Nanobody designs against a bacterial dopa 4,5-dioxygenase family protein

Target sequence: MSPEDIREYHAHIYYDAETQRAAAELRAALAERFDVALGRWRDEPVGPHPKAMYQVAFTPELFAEFVPWLMLNRRGLTILVHPDTGQDVPDHEDHPLWLGEKLDLDIEKLRAFARA

Starting nanobody, numbered sequentially along the chain: QVQLQESGGGSVQPGGSLTLSCAASGYTDSNYAMGWFRQAPGKENEGVAAITAKGRYTTYADSVKGRFTISRDNAKDTVYLRMNSLKPEDTAIYYCASVWGIRLGTDTAGYWGQGTQVTVSS

This is the structural model for those sequences.
């Protein structure tokens, strides 16, 4: 698979009760600065994600600007960046880019969705 | 709550043109990316086009590329789908939706409009 086949990337910004304000400030800042697609606040774990988070979908054209900006402005939050290749398991298991602490994703939950 | 209302549907002959509008109302705390989806008789709902929150990036299904154009006017809270060179296979109910991704999957949709019918026949 070529990088040219990637149509979008996802960034997941993880938070908990103590960091929710930092996550809200980051969300407002990135939405003001970049032209992205924001997902909902997910206050309970969903899918493979072990913590609360929200998703930001962005185009490959933004990668070189957006990802360094996240590195500098993440406010100590853990962020998962991965491509959307159409294959959820490899996207999360083989192709992650972690900013901050690497979390233990529930990959088996993704495999269960693929078999169903 | 955000409400989305489509308009501009109707009947046209093959080769004709229509422009669909999607007016957003209600309170939101941020601009959202938007998409157009369609469901033809006996078929599953499919993504047609998507546009990012500020309008800079767009995605199109291969079947409509070069014929359809998505655009937005954020001062009017309105998203448009200009459809040119219409074909009978474009006959469907067209829905606008807020989206959290621009890859045209229906799984990316959050808020949906109620739909507007487009019929292309002689």
């Amino acid at each position: 698979m070529s990088p040219e086949d990637i149509r979008e990337y996802h960034a997941h910004i993880y938070y908990d009760a103590e960091t929710q304000r930092a996550a809200a400030e980051l969300r407002a800042a990135l939405a003001e600065r970049f032209d992205v697609a924001l997902g909902r606040w997910r206050d309970e774990p969903v899918g493979p994600h072990p913590k609360a988070m929200y998703q930001v979908a962005f185009t490959p054209e933004l990668f070189a600007e957006f990802v360094p900006w996240l590195m500098l402005n993440r406010r100590g939050l853990t962020i998962l960046v991965h491509p959307d290749t159409g294959q959820d398991v490899p996207d999360h298991e083989d192709h992650p880019l972690w900013l901050g602490e690497k979390l233990d994703l529930d990959i088996e939950k993704l495999r269960a969705f693929a078999r169903a | 709550q955000v409400q989305l209302q489509e308009s501009g549907g109707g009947s046209v002959q093959p080769g004709g043109s229509l422009t669909l509008s999607c007016a957003a109302s209600g309170y939101t705390d941020s601009n959202y990316a938007m998409g157009w989806f369609r469901q033809a008789p006996g078929k599953e709902n499919e993504g047609v086009a998507a546009i990012t929150a500020k309008g800079r990036y767009t995605t199109y299904a291969d079947s409509v590329k070069g014929r359809f154009t998505i655009s937005r006017d954020n001062a009017k809270d309105t998203v448009y789908l200009r459809m040119n060179s219409l074909k009978p296979e474009d006959t469907a109910i067209y829905y606008c939706a807020s989206v959290w991704g621009i890859r045209l999957g229906t799984d990316t949709a959050g808020y949906w409009g109620q739909g507007t019918q487009v019929t292309v026949s002689s």

All structures and changes in binding described here came from computational prediction, with nothing measured at the bench.

1. Ala33Lys in CDR1, Gly55Pro in CDR2 and Ile102His in CDR3 together gave a far lower predicted affinity, and the starting design remained the baseline. Ala33 had rested against the target's Ala37, while the backbones of Gly55 and Ile102 had hydrogen-bonded to its Asp35 and Glu8, respectively. The variant could not be placed reliably. Proline has no amide hydrogen to offer an aspartate, and lysine is long for a site that held a methyl group, but either is only a possible cause.

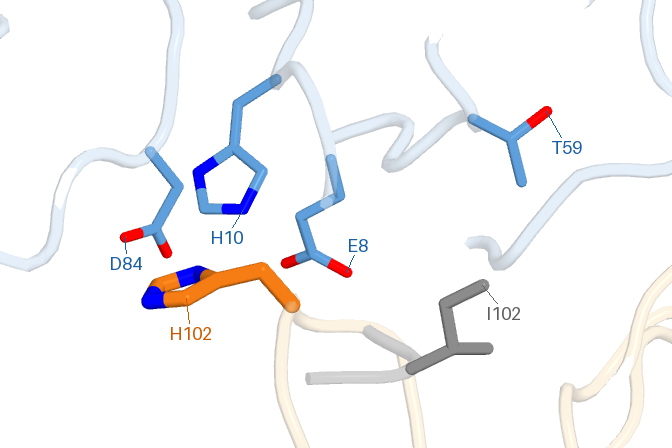
Ile102His laid onto the earlier pose near target Glu8, His10, Thr59 and Asp84, with the old side chain gray, the new one orange and target residues blue. Dashes in these pictures mark polar contacts in a single prediction; the discussion ignores those that don't recur across predictions.

2. Gly55Ala alone lowered the predicted affinity and was not kept. The alanine made the same backbone hydrogen bond to target Asp35 as the glycine had, and its methyl group found no new partner. The contacts did not explain the loss.

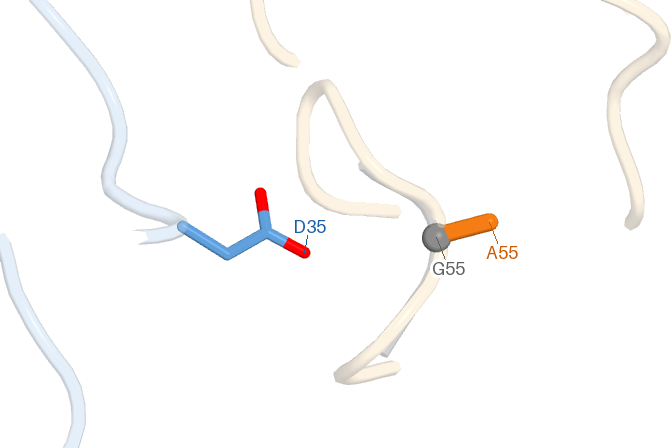
Gly55Ala beside target Asp35.

3. With Gly101Asn in CDR3, predicted affinity fell sharply, so the baseline stood. The glycine had only grazed the target's Glu8 and Ala57, both on strands, and Ala37 in a loop. No dependable pose emerged with asparagine. I would infer that there was too little room among these residues for its amide side chain.

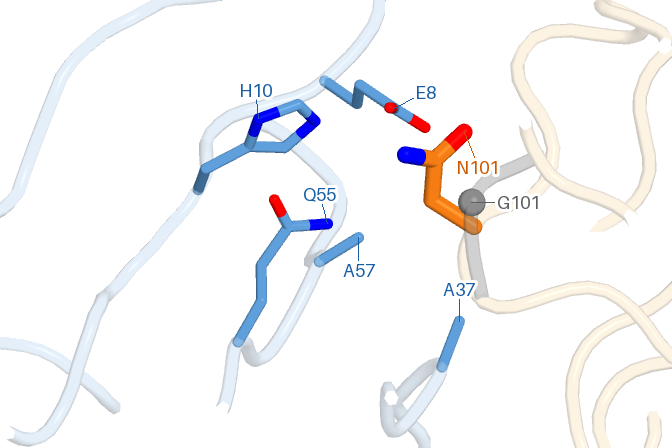
Gly101Asn laid onto the earlier pose among target Glu8, His10, Ala37, Gln55 and Ala57.

4. Ala53Leu and Lys54Leu in CDR2, with Trp100Phe in CDR3, gave a much lower predicted affinity and were dropped. Ala53 and Lys54 had both made backbone hydrogen bonds to target Asp35, the lysine also reaching the backbone of target Glu32, and Trp100 had lain against the target's Gly39 and Gln55. A leucine side chain cannot donate a hydrogen bond as lysine does, but with three replacements and no trustworthy pose, the cause stayed open.

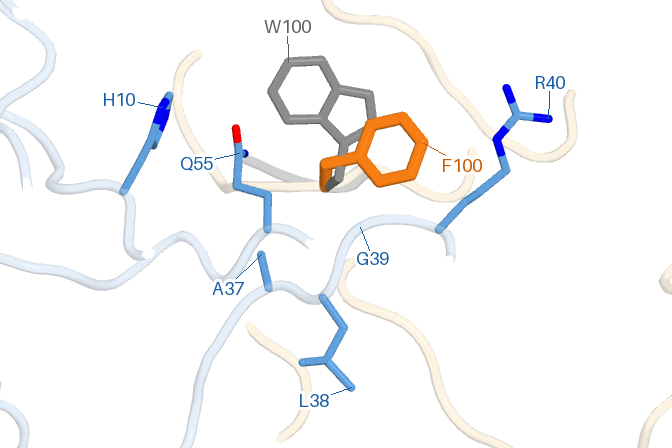
Trp100Phe laid onto the earlier pose near target Leu38, Gly39, Arg40 and Gln55.

5. Predicted affinity was lower for Ala33Thr in CDR1 with Gly55Leu in CDR2, and neither was retained. Thr33 still sat against target Ala37, and Leu55 kept the backbone bond to target Asp35. The binder's Asn31, Lys54 and Ile102 picked up contacts with the target's Ala31, Phe34 and Glu8, respectively, but its Arg103 lost a salt bridge to Glu8. The larger side chains may have shifted the fit, though the contacts gave no clear reason for the decline.

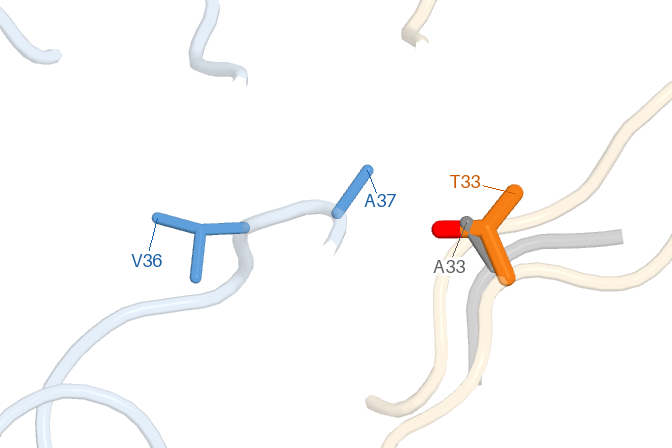
Ala33Thr next to target Val36 and Ala37.

6. Ala53Pro in CDR2 raised the predicted affinity and became the baseline. The alanine's backbone hydrogen bond to target Asp35 gave way to contact between the proline ring and target Val36. That bond was evidently dispensable, perhaps because neighboring binder residues still held the aspartate. Proline probably helped by offering a compact nonpolar surface to the valine and by stiffening CDR2.

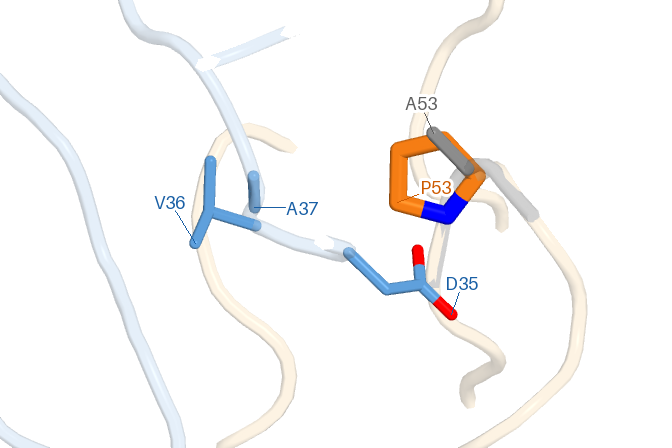
Ala53Pro against target Asp35, Val36 and Ala37.

7. Gly101Ser and Arg103Asn, both in CDR3, gave a higher predicted affinity and were carried forward. Where the glycine had hardly met the target, Ser101 hydrogen-bonded to its Glu8. Arg103 had lain against the target's Glu8 and Asp84, with a backbone bond to the former and a salt bridge to the latter; Asn103 made a hydrogen bond to Asp84 instead. Short, neutral donors seemed to suit these acidic strand residues, although the credit could not be divided between them.

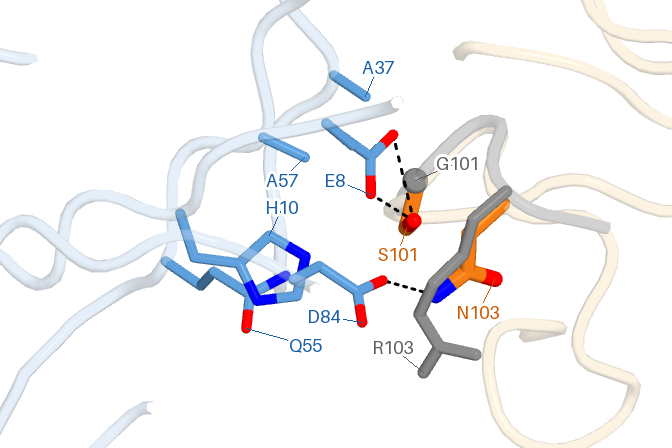
Arg103Asn and Gly101Ser with target Glu8, His10, Gln55 and Asp84.

8. Arg56Ser in CDR2 with Ile102Leu in CDR3 left the predicted affinity essentially unchanged, and the baseline was retained. Ser56 preserved the arginine's backbone bond and close contact with target Asp35 and added a hydrogen bond from its hydroxyl. Leu102 bonded to target Glu8 through its backbone, just as isoleucine had. Both positions appeared to work largely through the main chain, which would explain the tolerance.

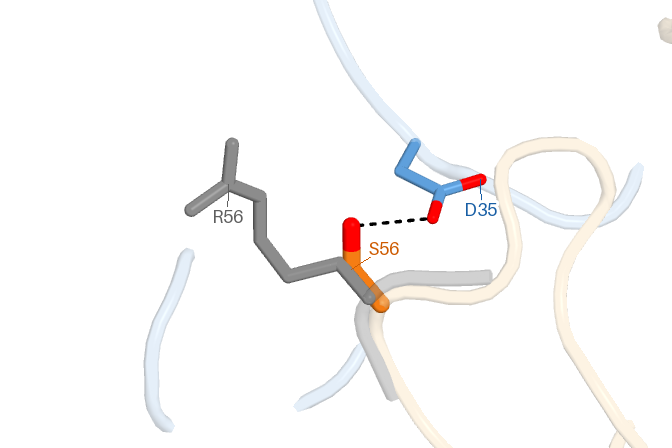
Arg56Ser beside target Asp35.

9. Lys54Arg in CDR2 and Trp100Leu in CDR3 brought a large drop in predicted affinity and were discarded. Arg54 kept the lysine's bonds to the backbone of target Ala31 and Glu32 and its hold on Asp35, while leaning on Glu32 as well. Leu100 only brushed the region around target Gly39, where the tryptophan had rested, and the binder's Ala33 came away from target Ala37. The visible losses suggested looser seating against this target loop, but the arginine could not be cleared of blame.

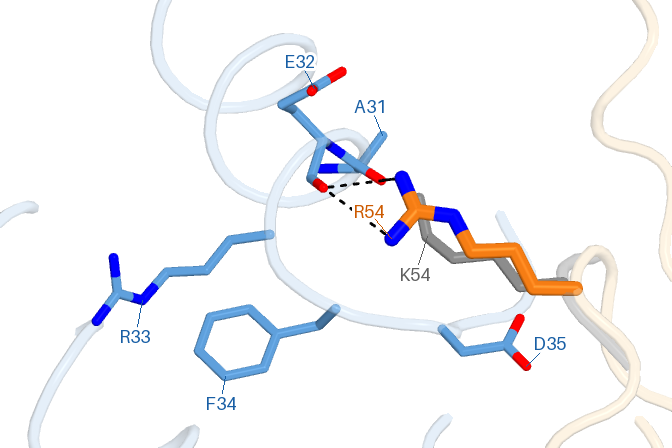
Lys54Arg alongside the target stretch from Ala31 to Asp35.

10. Gly55Ser in CDR2, with Trp100Pro and Ile102Leu in CDR3, produced a higher predicted affinity, and this design became the baseline. Ser55 and Leu102 kept the backbone bonds to the target's Asp35 and Glu8. Pro100 gave up the tryptophan's contact with target Gly39 and made a backbone hydrogen bond to target Gln55. CDR1 also gained hydrogen bonds, from Asp29 to target Trp41 and from Ser30 and Tyr32 to target Arg27, on a helix. A smaller, more rigid residue at 100 may have let CDR1 settle closer, but no design tested that replacement alone.

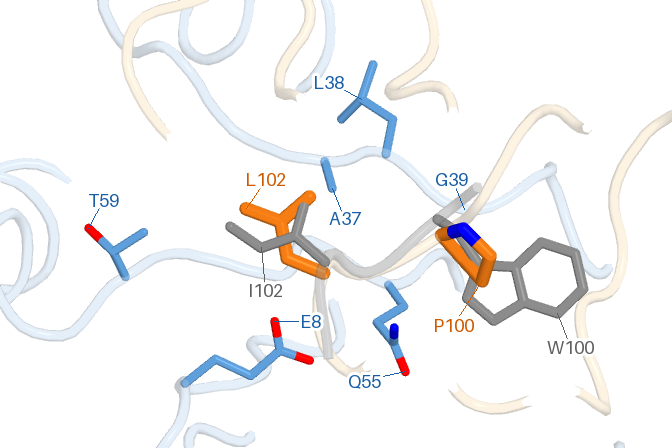
Trp100Pro and Ile102Leu near target Glu8, Leu38, Gly39, Gln55 and Thr59.

11. Predicted affinity went down with Tyr57Ile in CDR2, so the tyrosine stayed. Its ring had spread across the target's Asp35, Thr59, Glu61 and Leu62, where two loops meet a helix, whereas isoleucine reached only Thr59. The binder's Ser55 also lost its backbone bond to Asp35, and a new salt bridge from binder Asp29 to target Arg27 did not make up the difference. The patch seemed to need a broad, flat side chain.

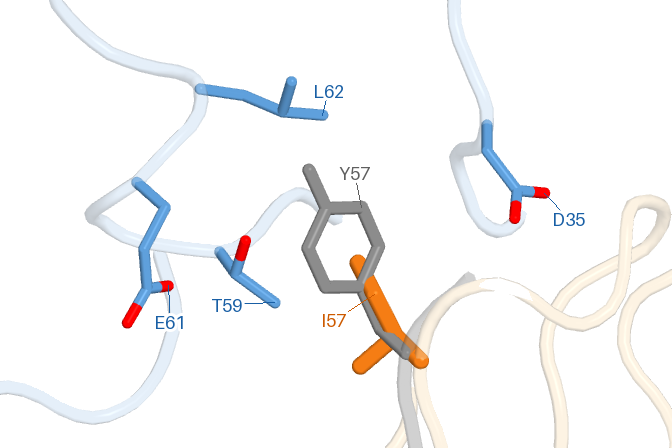
Tyr57Ile with target Asp35, Thr59, Glu61 and Leu62.

12. Pro53Leu and Tyr57Arg in CDR2, plus Ser101Gly in CDR3, left the predicted affinity far below the baseline, and none was adopted. They removed the proline that met target Val36, the ring that covered the patch around target Thr59, and the hydroxyl that bonded to target Glu8. The resulting pose was too uncertain to interpret, and any of these losses could have contributed.

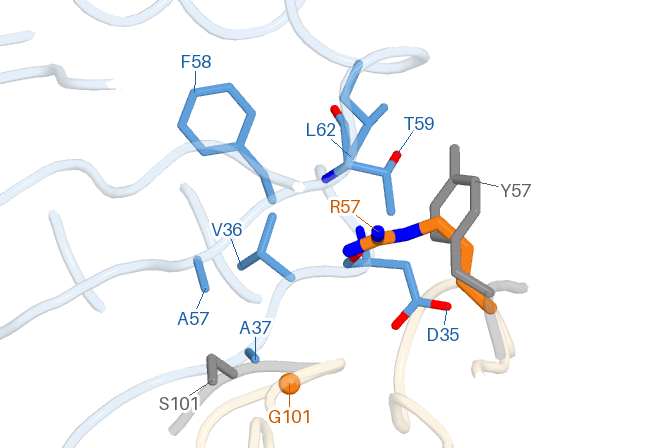
Tyr57Arg and Ser101Gly laid onto the earlier pose near target Asp35, Ala37, Ala57, Thr59 and Leu62.

13. A far lower predicted affinity followed Asp29Glu in CDR1, Tyr57Arg in CDR2 and Asn103Gly in CDR3, leaving the baseline in place. Glu29 exchanged the hydrogen bond to target Trp41 for a salt bridge to target Arg27. Arg57 paired with target Glu61 and still touched Thr59, but left Asp35 and Leu62. Gly103 lost the bond to target Asp84. In CDR1, Ser30 and Tyr32 released target Arg27, and Tyr32 left target Leu38. The new charge pairs apparently could not repay those losses.

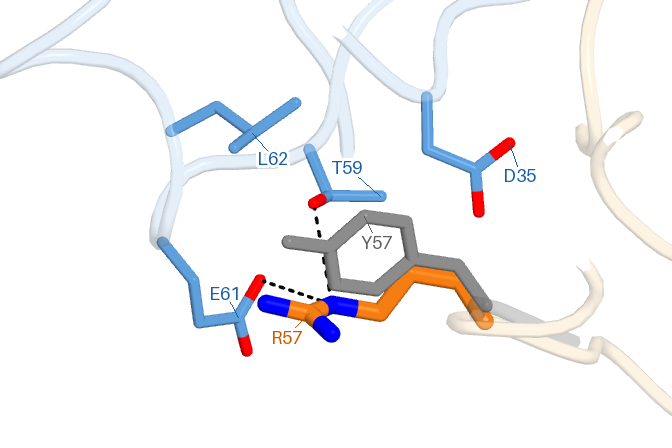
Tyr57Arg among target Asp35, Thr59, Glu61 and Leu62.

14. Lys54Arg in CDR2 with Ser101Val in CDR3 reduced the predicted affinity and was set aside. Arg54 still held target Asp35 but bonded to the target backbone at Ala31 and Phe34 rather than Ala31 and Glu32. Valine, lacking a hydroxyl, lost the serine's bond to target Glu8. Binder Leu102 gained contact with target Ala37, and Asn103 with Glu8, while CDR1 lost its bonds to the target's Trp41 and Arg27. A branched nonpolar group beside a carboxylate was a plausible liability, though the arginine may have shared the cost.

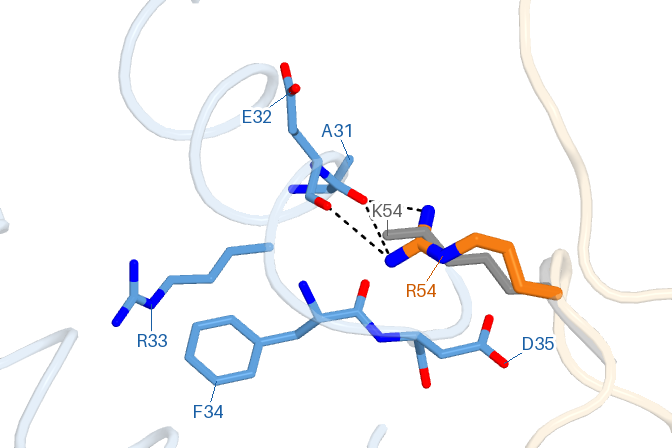
Lys54Arg near target Ala31, Glu32, Phe34 and Asp35.

15. Asp29Trp in CDR1, with Pro100Gln and Leu102Arg in CDR3, cut the predicted affinity steeply, and the baseline held. Trp29 found no lasting partner in place of target Trp41. Gln100 bonded to target His10 instead of Gln55, and Arg102 traded the backbone bond to target Glu8 for contact with Thr59 and a salt bridge to Glu61. The binder's Ser30 and Tyr32 lost target Arg27, and Tyr32 also lost Leu38. The longer side chains may have drawn CDR3 out of position, at CDR1's expense.

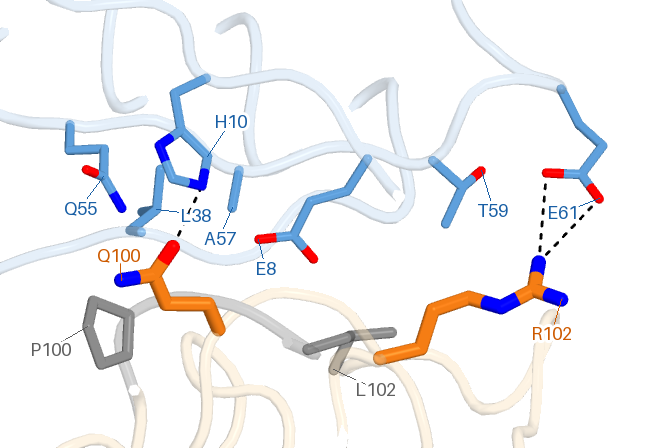
Pro100Gln and Leu102Arg with target Glu8, His10, Gln55, Thr59 and Glu61.

16. Tyr57Arg on its own gave a far lower predicted affinity and was not taken forward. As in design 13, the arginine touched target Thr59 and formed a salt bridge with Glu61 but abandoned Asp35 and Leu62. The binder's Ser30 and Tyr32 again lost target Arg27, and Tyr32 lost Leu38. This CDR2 replacement was therefore enough to disturb CDR1, and could account for much of the decline in designs 12 and 13. The tyrosine ring probably helped set the angle of the whole nanobody.

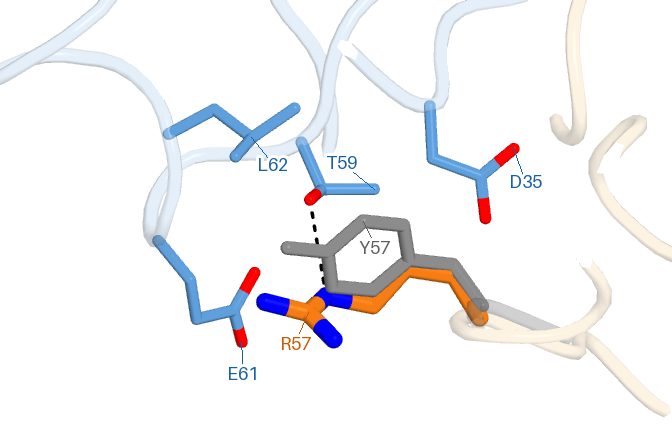
Tyr57Arg shown with target Asp35, Thr59, Glu61 and Leu62.

17. For Thr52Lys in CDR2 with Ala109Trp in CDR3, predicted affinity was much lower, and both were dropped. Thr52 had nestled against target Asp35 and hydrogen-bonded to it, whereas Ala109 had made no persistent contact. No reliable pose was found. Lysine was likely too long for the threonine's place despite its complementary charge, although the tryptophan might also have altered the shape of CDR3.

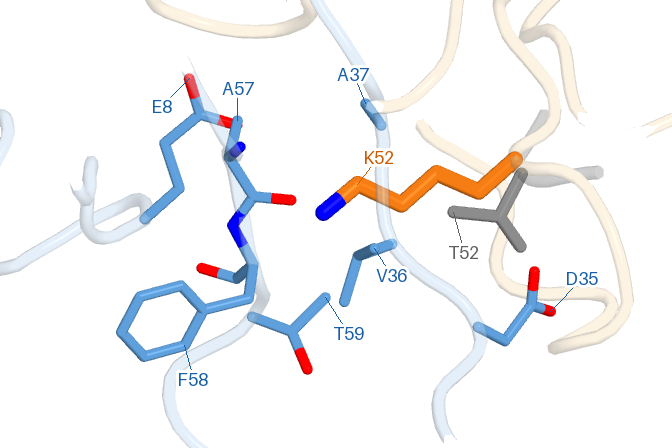
Thr52Lys laid onto the earlier pose near target Asp35, Val36, Ala37 and Thr59.

18. Tyr57Leu in CDR2 and Leu102Lys in CDR3 lowered the predicted affinity greatly, so the baseline was unchanged. The tyrosine had covered the target's Asp35, Thr59, Glu61 and Leu62, and Leu102 had made a backbone bond to its Glu8. The variant could not be positioned with confidence. Loss of the ring fitted the other results at 57, but the lysine's share was unknown.

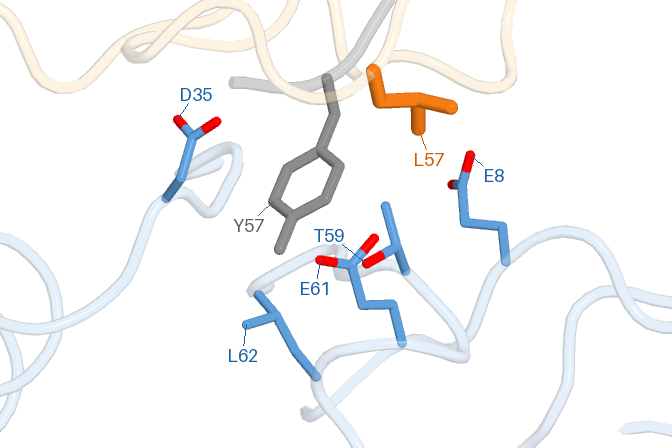
Tyr57Leu near target Glu8, Asp35, Thr59, Glu61 and Leu62.

19. Tyr32Ala in CDR1 with Lys54Tyr in CDR2 also gave a far lower predicted affinity and was not kept. Tyr32 had hydrogen-bonded to target Arg27 and lain against Leu38 and Arg40, a span alanine cannot cover. Lys54 had held target Asp35 and bonded to the backbone of Ala31 and Glu32 at a helix end, where a flexible amine should fit better than a rigid ring. Without a credible pose, the two effects could not be separated.

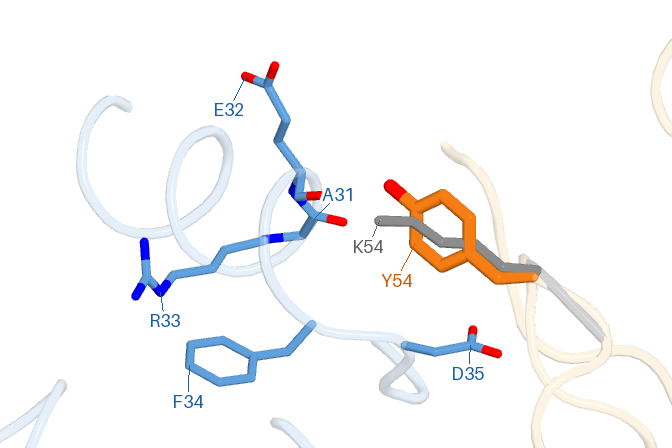
Lys54Tyr laid onto the earlier pose beside target Ala31, Glu32, Phe34 and Asp35.

Design 10 was the best overall, with a confidently modelled interface and a predicted affinity far higher than at the start. It carried Ala53Pro, Gly55Ser, Trp100Pro, Gly101Ser, Ile102Leu and Arg103Asn.

Final sequence: QVQLQESGGGSVQPGGSLTLSCAASGYTDSNYAMGWFRQAPGKENEGVAAITPKSRYTTYADSVKGRFTISRDNAKDTVYLRMNSLKPEDTAIYYCASVPSLNLGTDTAGYWGQGTQVTVSS

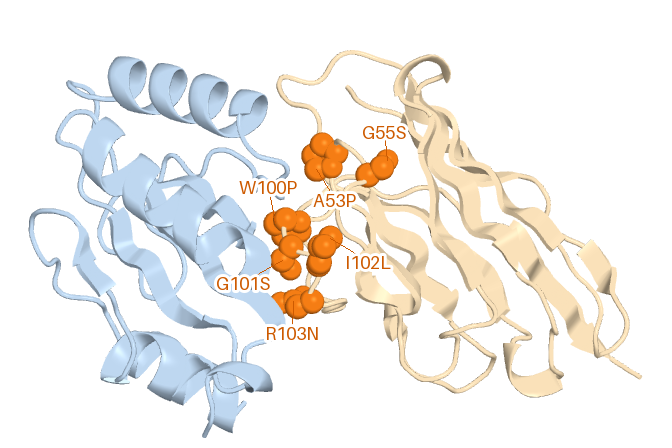
The final complex, with the target pale blue, the binder pale orange and the side chains that differ from the start as orange spheres.

The predictions favored a CDR2 wrapped around target Asp35, using the Thr52 hydroxyl and the backbone of binder residues 54 to 56. Around that core they favored proline at 53 against target Val36, lysine at 54 reaching the backbone of the target helix, and the broad ring of Tyr57 across the target's Thr59, Glu61 and Leu62. Ser55 was accepted in combination, and serine appeared able to stand in for Arg56.

In CDR3 they favored compact residues: proline at 100 by target Gln55, a small hydroxyl at 101 for target Glu8, leucine or isoleucine at 102 with its backbone bonded to Glu8, and asparagine at 103 for target Asp84. In CDR1 the preferred arrangement had Asp29 bonded to target Trp41, Ser30 and Tyr32 holding target Arg27, the Tyr32 ring on target Leu38 and Arg40, and a small Ala33 against target Ala37.

The clearest things to avoid were replacing Tyr57 with an aliphatic or charged residue and putting asparagine at 101. Designs with bulkier residues at 33 or 52, leucine at 53, any substitute tried for Lys54, or a basic residue at 102 also had lower predicted affinity, though always alongside other replacements. Acidic as this surface was, the predictions favored close fit and short hydrogen-bonding groups over added salt bridges.